Biochemist: The target is a DUF1643 domain-containing protein from Cyanophyceae: MPYKQRLYPWVLVRLLPKMQGVTVAQYRSRSDADGHLCILRRLMPNAQFVVMFNPGLPPEYQQNSR

The starting nanobody is: EVQLVESGGGLVQPGRSLTLSCAASGFTVRTGLVTWYRQAPGKQRELVAFILPSLIEYADSVKGRFTISRDNAKNSIYLQMNSLRPEDTALYYCAAYLLKGSSSSDYVQYWGQGTQVTVSS

A model of the two together, with the target as the first chain:
Amino acid sequence: MPYKQRLYPWVLVRLLPKMQGVTVAQYRSRSDADGHLCILRRLMPNAQFVVMFNPGLPPEYQQNSR
Amino acid sequence: EVQLVESGGGLVQPGRSLTLSCAASGFTVRTGLVTWYRQAPGKQRELVAFILPSLIEYADSVKGRFTISRDNAKNSIYLQMNSLRPEDTALYYCAAYLLKGSSSSDYVQYWGQGTQVTVSS
Repeated sequence: MPYKQRLYPWVLVRLLPKMQGVTVAQYRSRSDADGHLCILRRLMPNAQFVVMFNPGLPPEYQQNSR
Repeated sequence: EVQLVESGGGLVQPGRSLTLSCAASGFTVRTGLVTWYRQAPGKQRELVAFILPSLIEYADSVKGRFTISRDNAKNSIYLQMNSLRPEDTALYYCAAYLLKGSSSSDYVQYWGQGTQVTVSS
């Protein structure tokens, strides 16, 4: 597993059709992730974003199918 | 102190290219949410593009012509503008959104002073 995943366990995920998700950023704290989530929702009101806690997995494996 | 300094603007003919730079200090661009905006005279400020580590988005009017990128070594964000048109004439700003405080959704938005792009025959 990438070492960075253990230091940045909070992930901002863009939800895609068919229950897929793509990690768009990682953060050390939930408050940083929540801050950017709020801004992204304003910048892209028709897109779906969520914040997840997911240490130890590469971003491309962090999909909603878990 | 957080600062953003834009550069690279100028007067160019239609169809030409420019690269704008946004040099950041006081925070790292590596994990930041950084946005380019532009404002033409008499118009509202509009989003051009923004960047996160794994998300890049563009306004429809610039898709395919503009490219945003990140240079972590120089702590800078770039906007490559190709196939410039007169309607791209505007003052271009970069902005960063930084979280202030540990337990709140308190976000501080920092702006540069802007760099002028003029596209004219």

Structural biologist: Every structure and binding effect here is a computed prediction; none is measured.

Biochemist: Numbering sequentially along the chain, would you expect isoleucine in place of Leu55, in CDR2, to help this binder engage the target?

Structural biologist: No, it should hinder engagement. Neither design settles into a reliable pose, so contacts can't explain why.

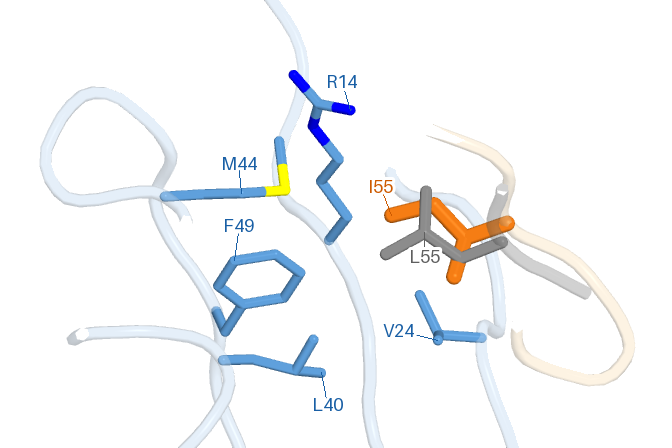
Isoleucine (orange) in place of Leu55 (gray), with target residues including Val24, Leu40 and Phe49 (blue). The close-ups each come from a single predicted structure, whose polar contacts are dashed; the description keeps to bonds found in a majority of the models.

Biochemist: Evaluate valine in place of Leu52 with methionine in place of Leu55: better binder, worse, or equivalent?

Structural biologist: A worse binder, by prediction. Both CDR2 positions stay hydrophobic, but again there is no dependable pose to interpret.

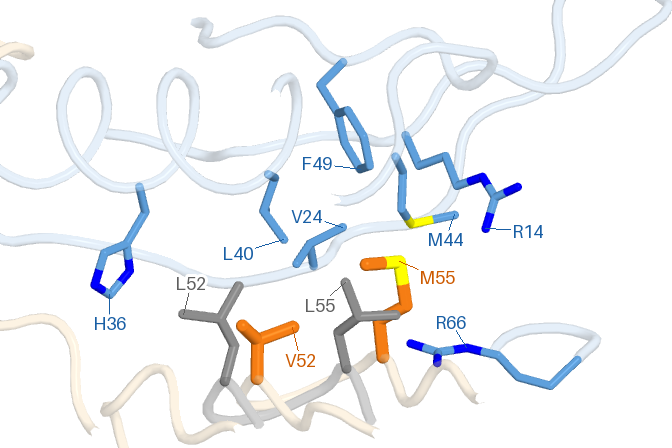
Valine and methionine in place of Leu52 and Leu55, with target Val24, His36 and Leu40.

Biochemist: Does arginine in place of Ser54 improve binding?

Structural biologist: Yes, a predicted improvement, and it becomes the baseline. A credible pose emerges, with Arg54 against target Thr23 and Val24. Its backbone hydrogen-bonds to that of Val24, which may help align CDR2 with that strand.

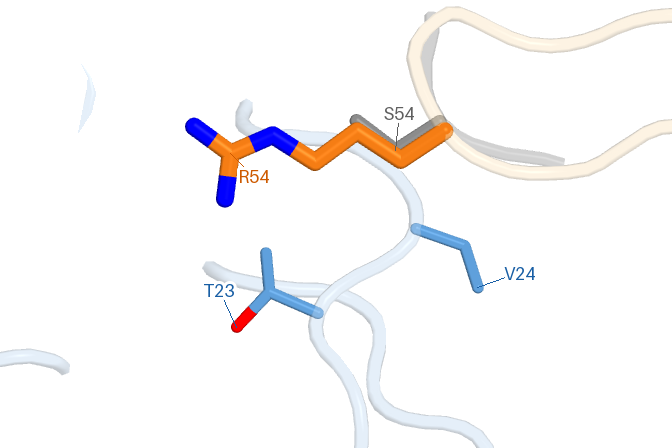
Arginine in place of Ser54, with target Thr23 and Val24.

Biochemist: Would you expect glycine in place of Arg54, with threonine in place of Glu57, to help?

Structural biologist: No, it should hinder engagement severely. In the baseline, Glu57 forms a salt bridge with target Arg14 and touches target Met44. Threonine lacks that charge, glycine removes the side chain at 54, and the pose becomes uncertain. Either mutation could be responsible.

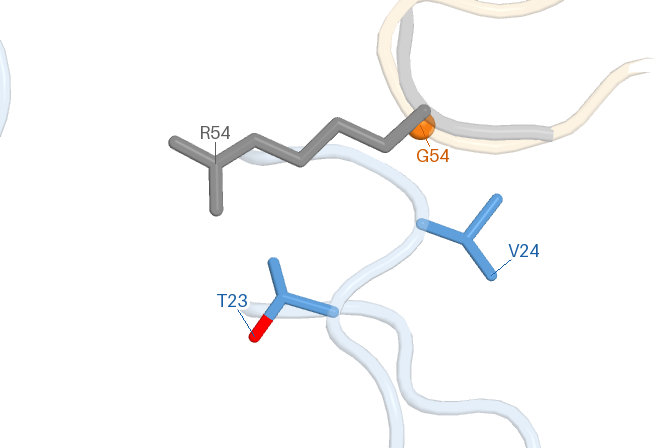
Glycine in place of Arg54, with target Thr23 and Val24.

Biochemist: How do you rate aspartate in place of Leu33 with arginine in place of Tyr97?

Structural biologist: A far worse binder in the prediction, with no clear pose. Leu33 in CDR1 and Tyr97 in CDR3 both meet target Ile39 and His36, Tyr97 reaching the latter through a backbone hydrogen bond. Charges probably suit this partly hydrophobic helix face poorly.

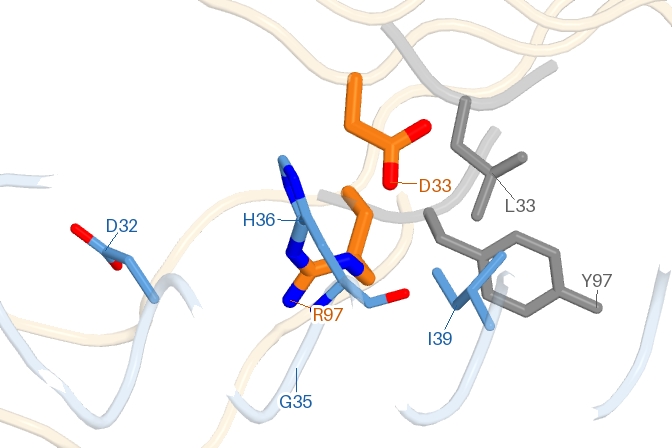
Aspartate and arginine in place of Leu33 and Tyr97, with target His36 and Ile39.

Biochemist: Is tryptophan in place of Leu52, with arginine in place of Glu57, an improvement?

Structural biologist: No, a large predicted regression, leaving the placement unresolved. Leu52 rests on target Leu40, where tryptophan may be too bulky, while arginine would bring a like charge toward target Arg14. Their effects can't be separated.

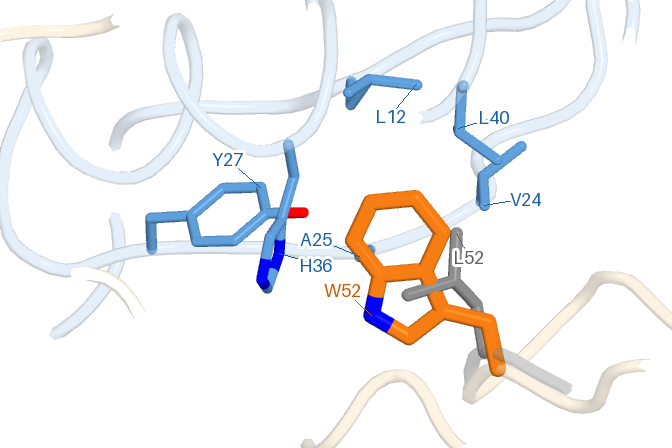
Tryptophan in place of Leu52, with target Val24, His36 and Leu40.

Biochemist: Should tyrosine in place of Leu52, with glutamate in place of Gly101, help?

Structural biologist: No, it should hinder engagement, and no reliable pose remains. Another aromatic ring may fit badly against target Leu40. Gly101 in CDR3 has no lasting contact, but replacing it could still alter the loop.

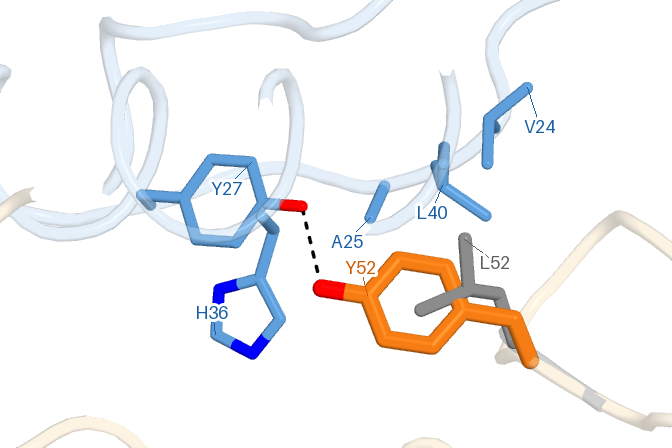
Tyrosine in place of Leu52, with target Val24, His36 and Leu40.

Biochemist: Evaluate tryptophan in place of Tyr97 with lysine in place of Tyr107.

Structural biologist: Equivalent, as modelled, so the baseline stays. Trp97 keeps the backbone hydrogen bond to target His36 and the packing against Ile39. Lys107 loses tyrosine's hydrogen bonding to the backbone of target Asp34 and Gly35, and its contacts with Gly35, Cys38 and Ile39. Binder Leu99 now reaches His36, perhaps compensating.

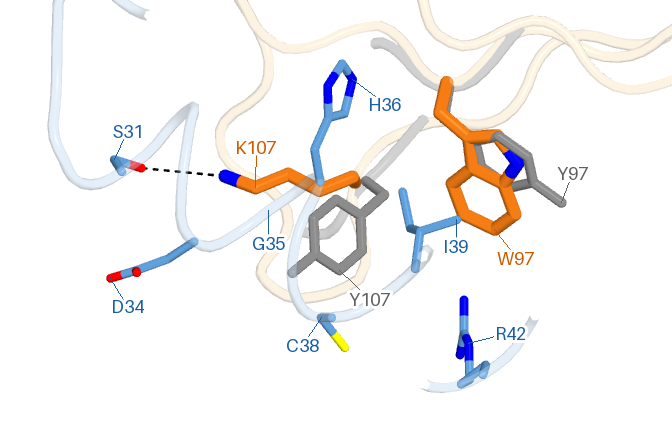
Tryptophan and lysine in place of Tyr97 and Tyr107, with target Gly35, His36 and Ile39.

Biochemist: Does proline in place of Ser102 improve binding?

Structural biologist: No, a predicted regression. Ser102 only grazes target Ser31, so that contact hardly explains why the pose becomes doubtful. Proline may restrict the CDR3 backbone unfavorably.

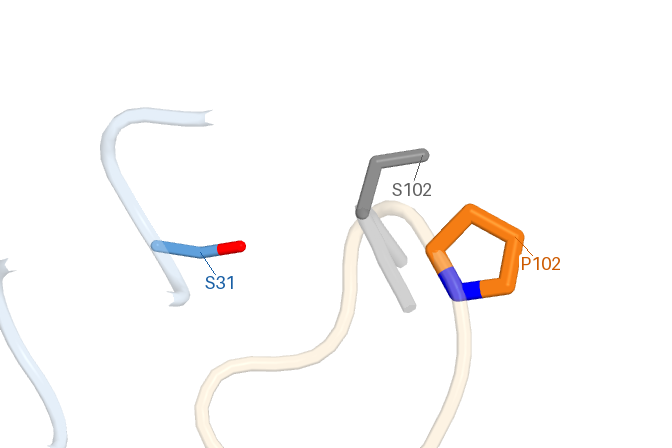
Proline in place of Ser102, with target Ser31.

Biochemist: Would aspartate in place of Arg54, with proline in place of Tyr97, help engagement?

Structural biologist: No, it should hinder it, and the placement turns uncertain. Aspartate shortens the side chain and reverses the charge beside target Thr23 and Val24. Proline removes the ring against target Ile39 and might disturb the backbone hydrogen bond to His36.

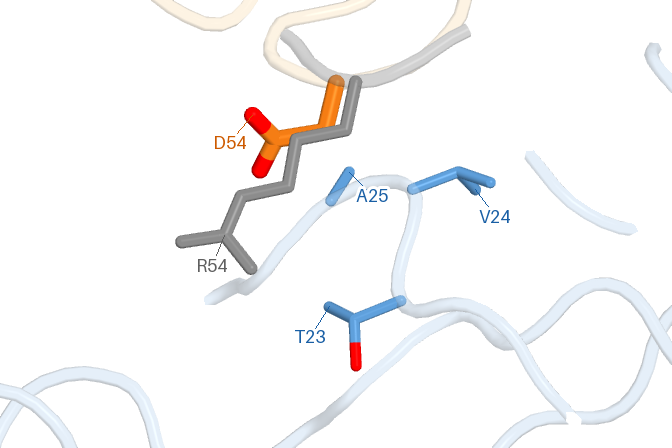
Aspartate in place of Arg54, with target Thr23, Val24 and Ala25.

Biochemist: Lysine in place of Leu33: better, worse, or equivalent?

Structural biologist: Far worse predicted binding, without a convincing pose. This mutation isolates position 33, where leucine lies against target His36 and Ile39. Lysine's charge is probably costly to bury there, consistent with the earlier variant carrying Asp33.

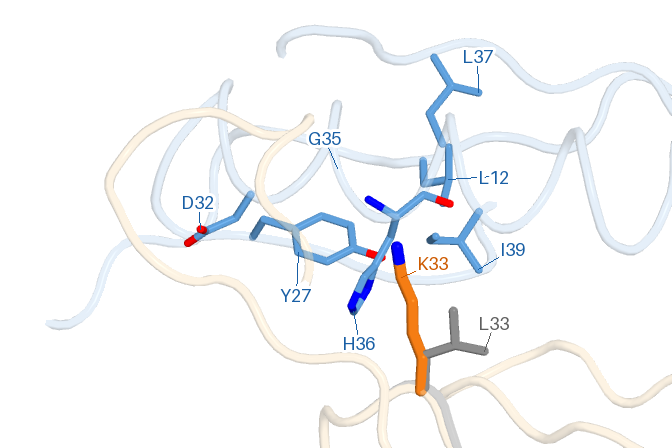
Lysine in place of Leu33, laid onto the baseline's pose, with target His36 and Ile39.

Biochemist: Is isoleucine in place of both Phe50 and Leu55 an improvement?

Structural biologist: No, a large computed regression, with no trustworthy pose. Phe50 covers target Leu40, Leu43 and Met44, while Leu55 meets target Val24 and Phe49. Isoleucine is hydrophobic too, so shape seems to matter. Ile55 also fares worse alone in the starting design, so Phe50's replacement needn't be the whole cause.

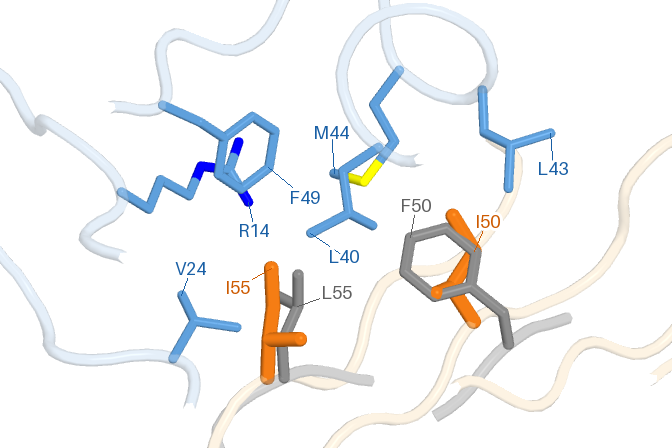
Isoleucine in place of Phe50 and Leu55, with target Val24, Leu40, Met44 and Phe49.

Biochemist: Would you expect asparagine in place of Ser102 to help?

Structural biologist: No, predicted engagement seems unaffected, and Ser102 stays. Both small polar residues merely brush target Ser31, suggesting this side chain contributes little.

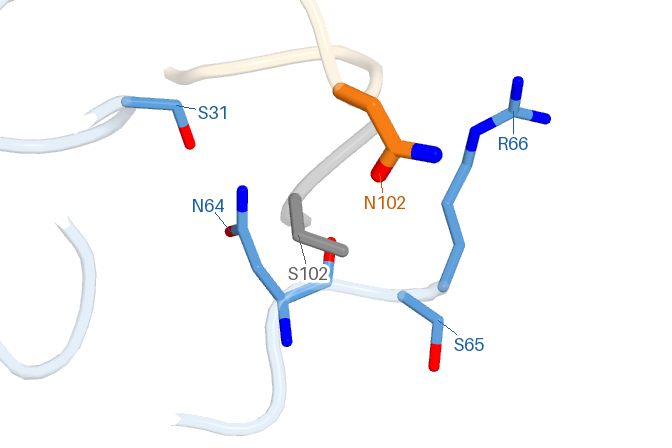
Asparagine in place of Ser102, with target Ser31 and Asn64.

Biochemist: Evaluate aspartate in place of Phe50 with tryptophan in place of Tyr97.

Structural biologist: A far worse binder, as modelled, and its pose is unresolved. Trp97 appears tolerated alongside Lys107, so suspicion falls on Asp50, which would offer a charge to the target's hydrophobic Leu40, Leu43 and Met44. This pair doesn't prove that.

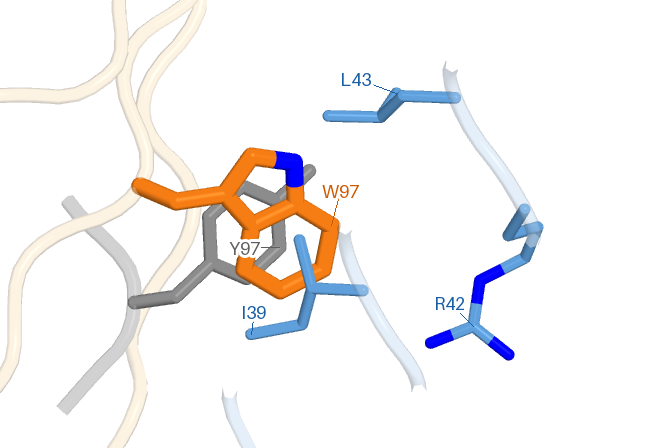
Tryptophan in place of Tyr97, with target Ile39, Arg42 and Leu43.

Biochemist: Does alanine in place of Pro53, with proline in place of Ser105, improve binding?

Structural biologist: Yes, a large predicted improvement, and both join the baseline. Pro53 sits against target Ala25, whereas Ala53 only skims Val24 and Ala25. Pro105 meets target Asp34, where serine had no stable contact.

CDR2 also rearranges its contacts: Leu52 gains target Val24 and His36, and Leu55 gains target Leu40, while Arg54 loses its packing and backbone hydrogen bond. Alanine may let CDR2 settle and proline may steady CDR3, but neither can take the credit alone.

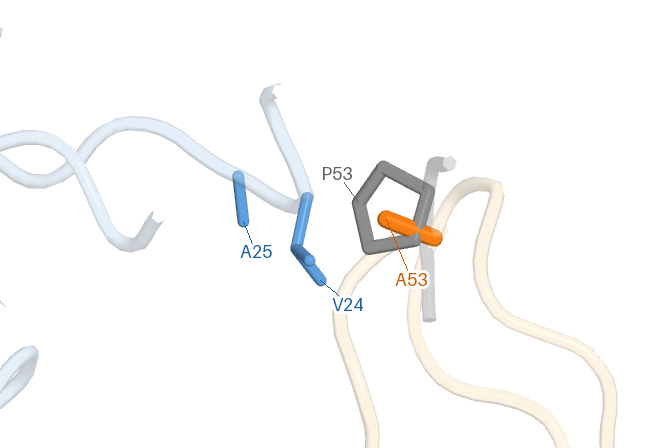
Alanine in place of Pro53, with target Val24 and Ala25.

Biochemist: Would asparagine in place of Gly32, with glycine in place of Ser103, help?

Structural biologist: Yes, it should help, and both carry forward. Binder position 32 has no persistent contact before or after, and 103 still just brushes target Ser31. Binder Leu33 trades target His36 for Leu43, and binder Ser102 loses a backbone hydrogen bond to Ser31. These contacts don't clearly explain the gain.

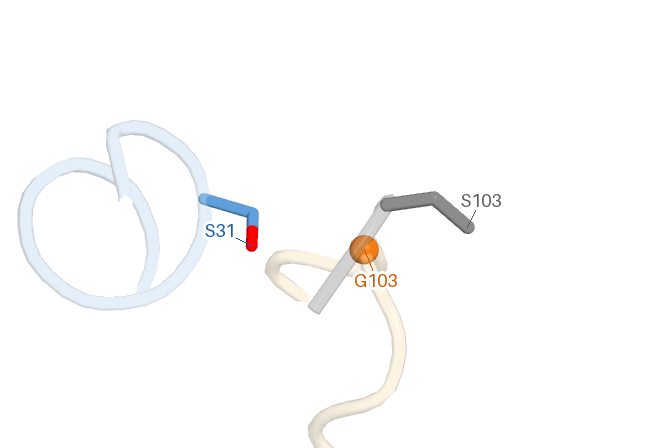
Glycine in place of Ser103, with target Ser31.

Biochemist: Which design comes out best overall?

Structural biologist: That one, carrying Asn32, Ala53, Arg54, Gly103 and Pro105. It is predicted to bind far better than the start, with moderate confidence in its interface: EVQLVESGGGLVQPGRSLTLSCAASGFTVRTNLVTWYRQAPGKQRELVAFILARLIEYADSVKGRFTISRDNAKNSIYLQMNSLRPEDTALYYCAAYLLKGSGSPDYVQYWGQGTQVTVSS

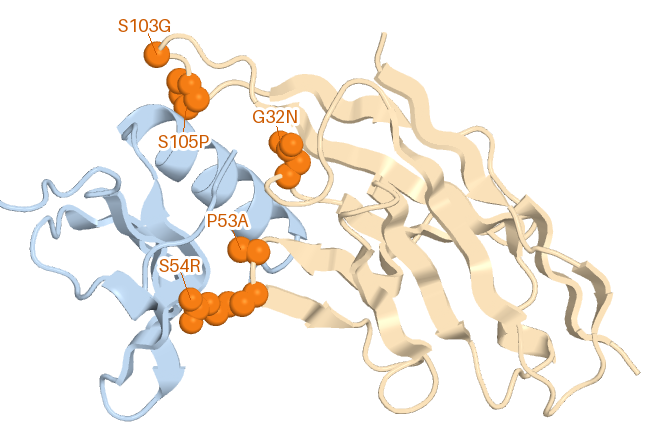
The final complex, with the target pale blue, the binder pale orange and mutated side chains as orange spheres.

Biochemist: What does this target want from a binder?

Structural biologist: The predictions favor well-fitting hydrophobic side chains around the target's Ile39, Leu40 and Leu43: leucine at binder position 33, phenylalanine at 50 and an aromatic ring at 97. Leucines at 52 and 55 span target Leu40 and Val24, and glutamate at 57 pairs with target Arg14.

In CDR3, Leu99 lies against target Asp32, Gly35 and His36, and Pro105 against target Ser31 and Asp34. Tyr107 touches target Ile39 and hydrogen-bonds to Arg42, though it seems replaceable alongside Trp97. Arg54 is favored initially, although its contacts don't persist; Ala53 with Pro105, and Asn32 with Gly103, are supported only as pairs.

The predictions disfavor lysine at 33, isoleucine at 55 and proline at 102. Less certainly, since the mutations come in pairs, they argue against aromatic bulk at 52, replacing Phe50 or Glu57, and losing the ring at 97.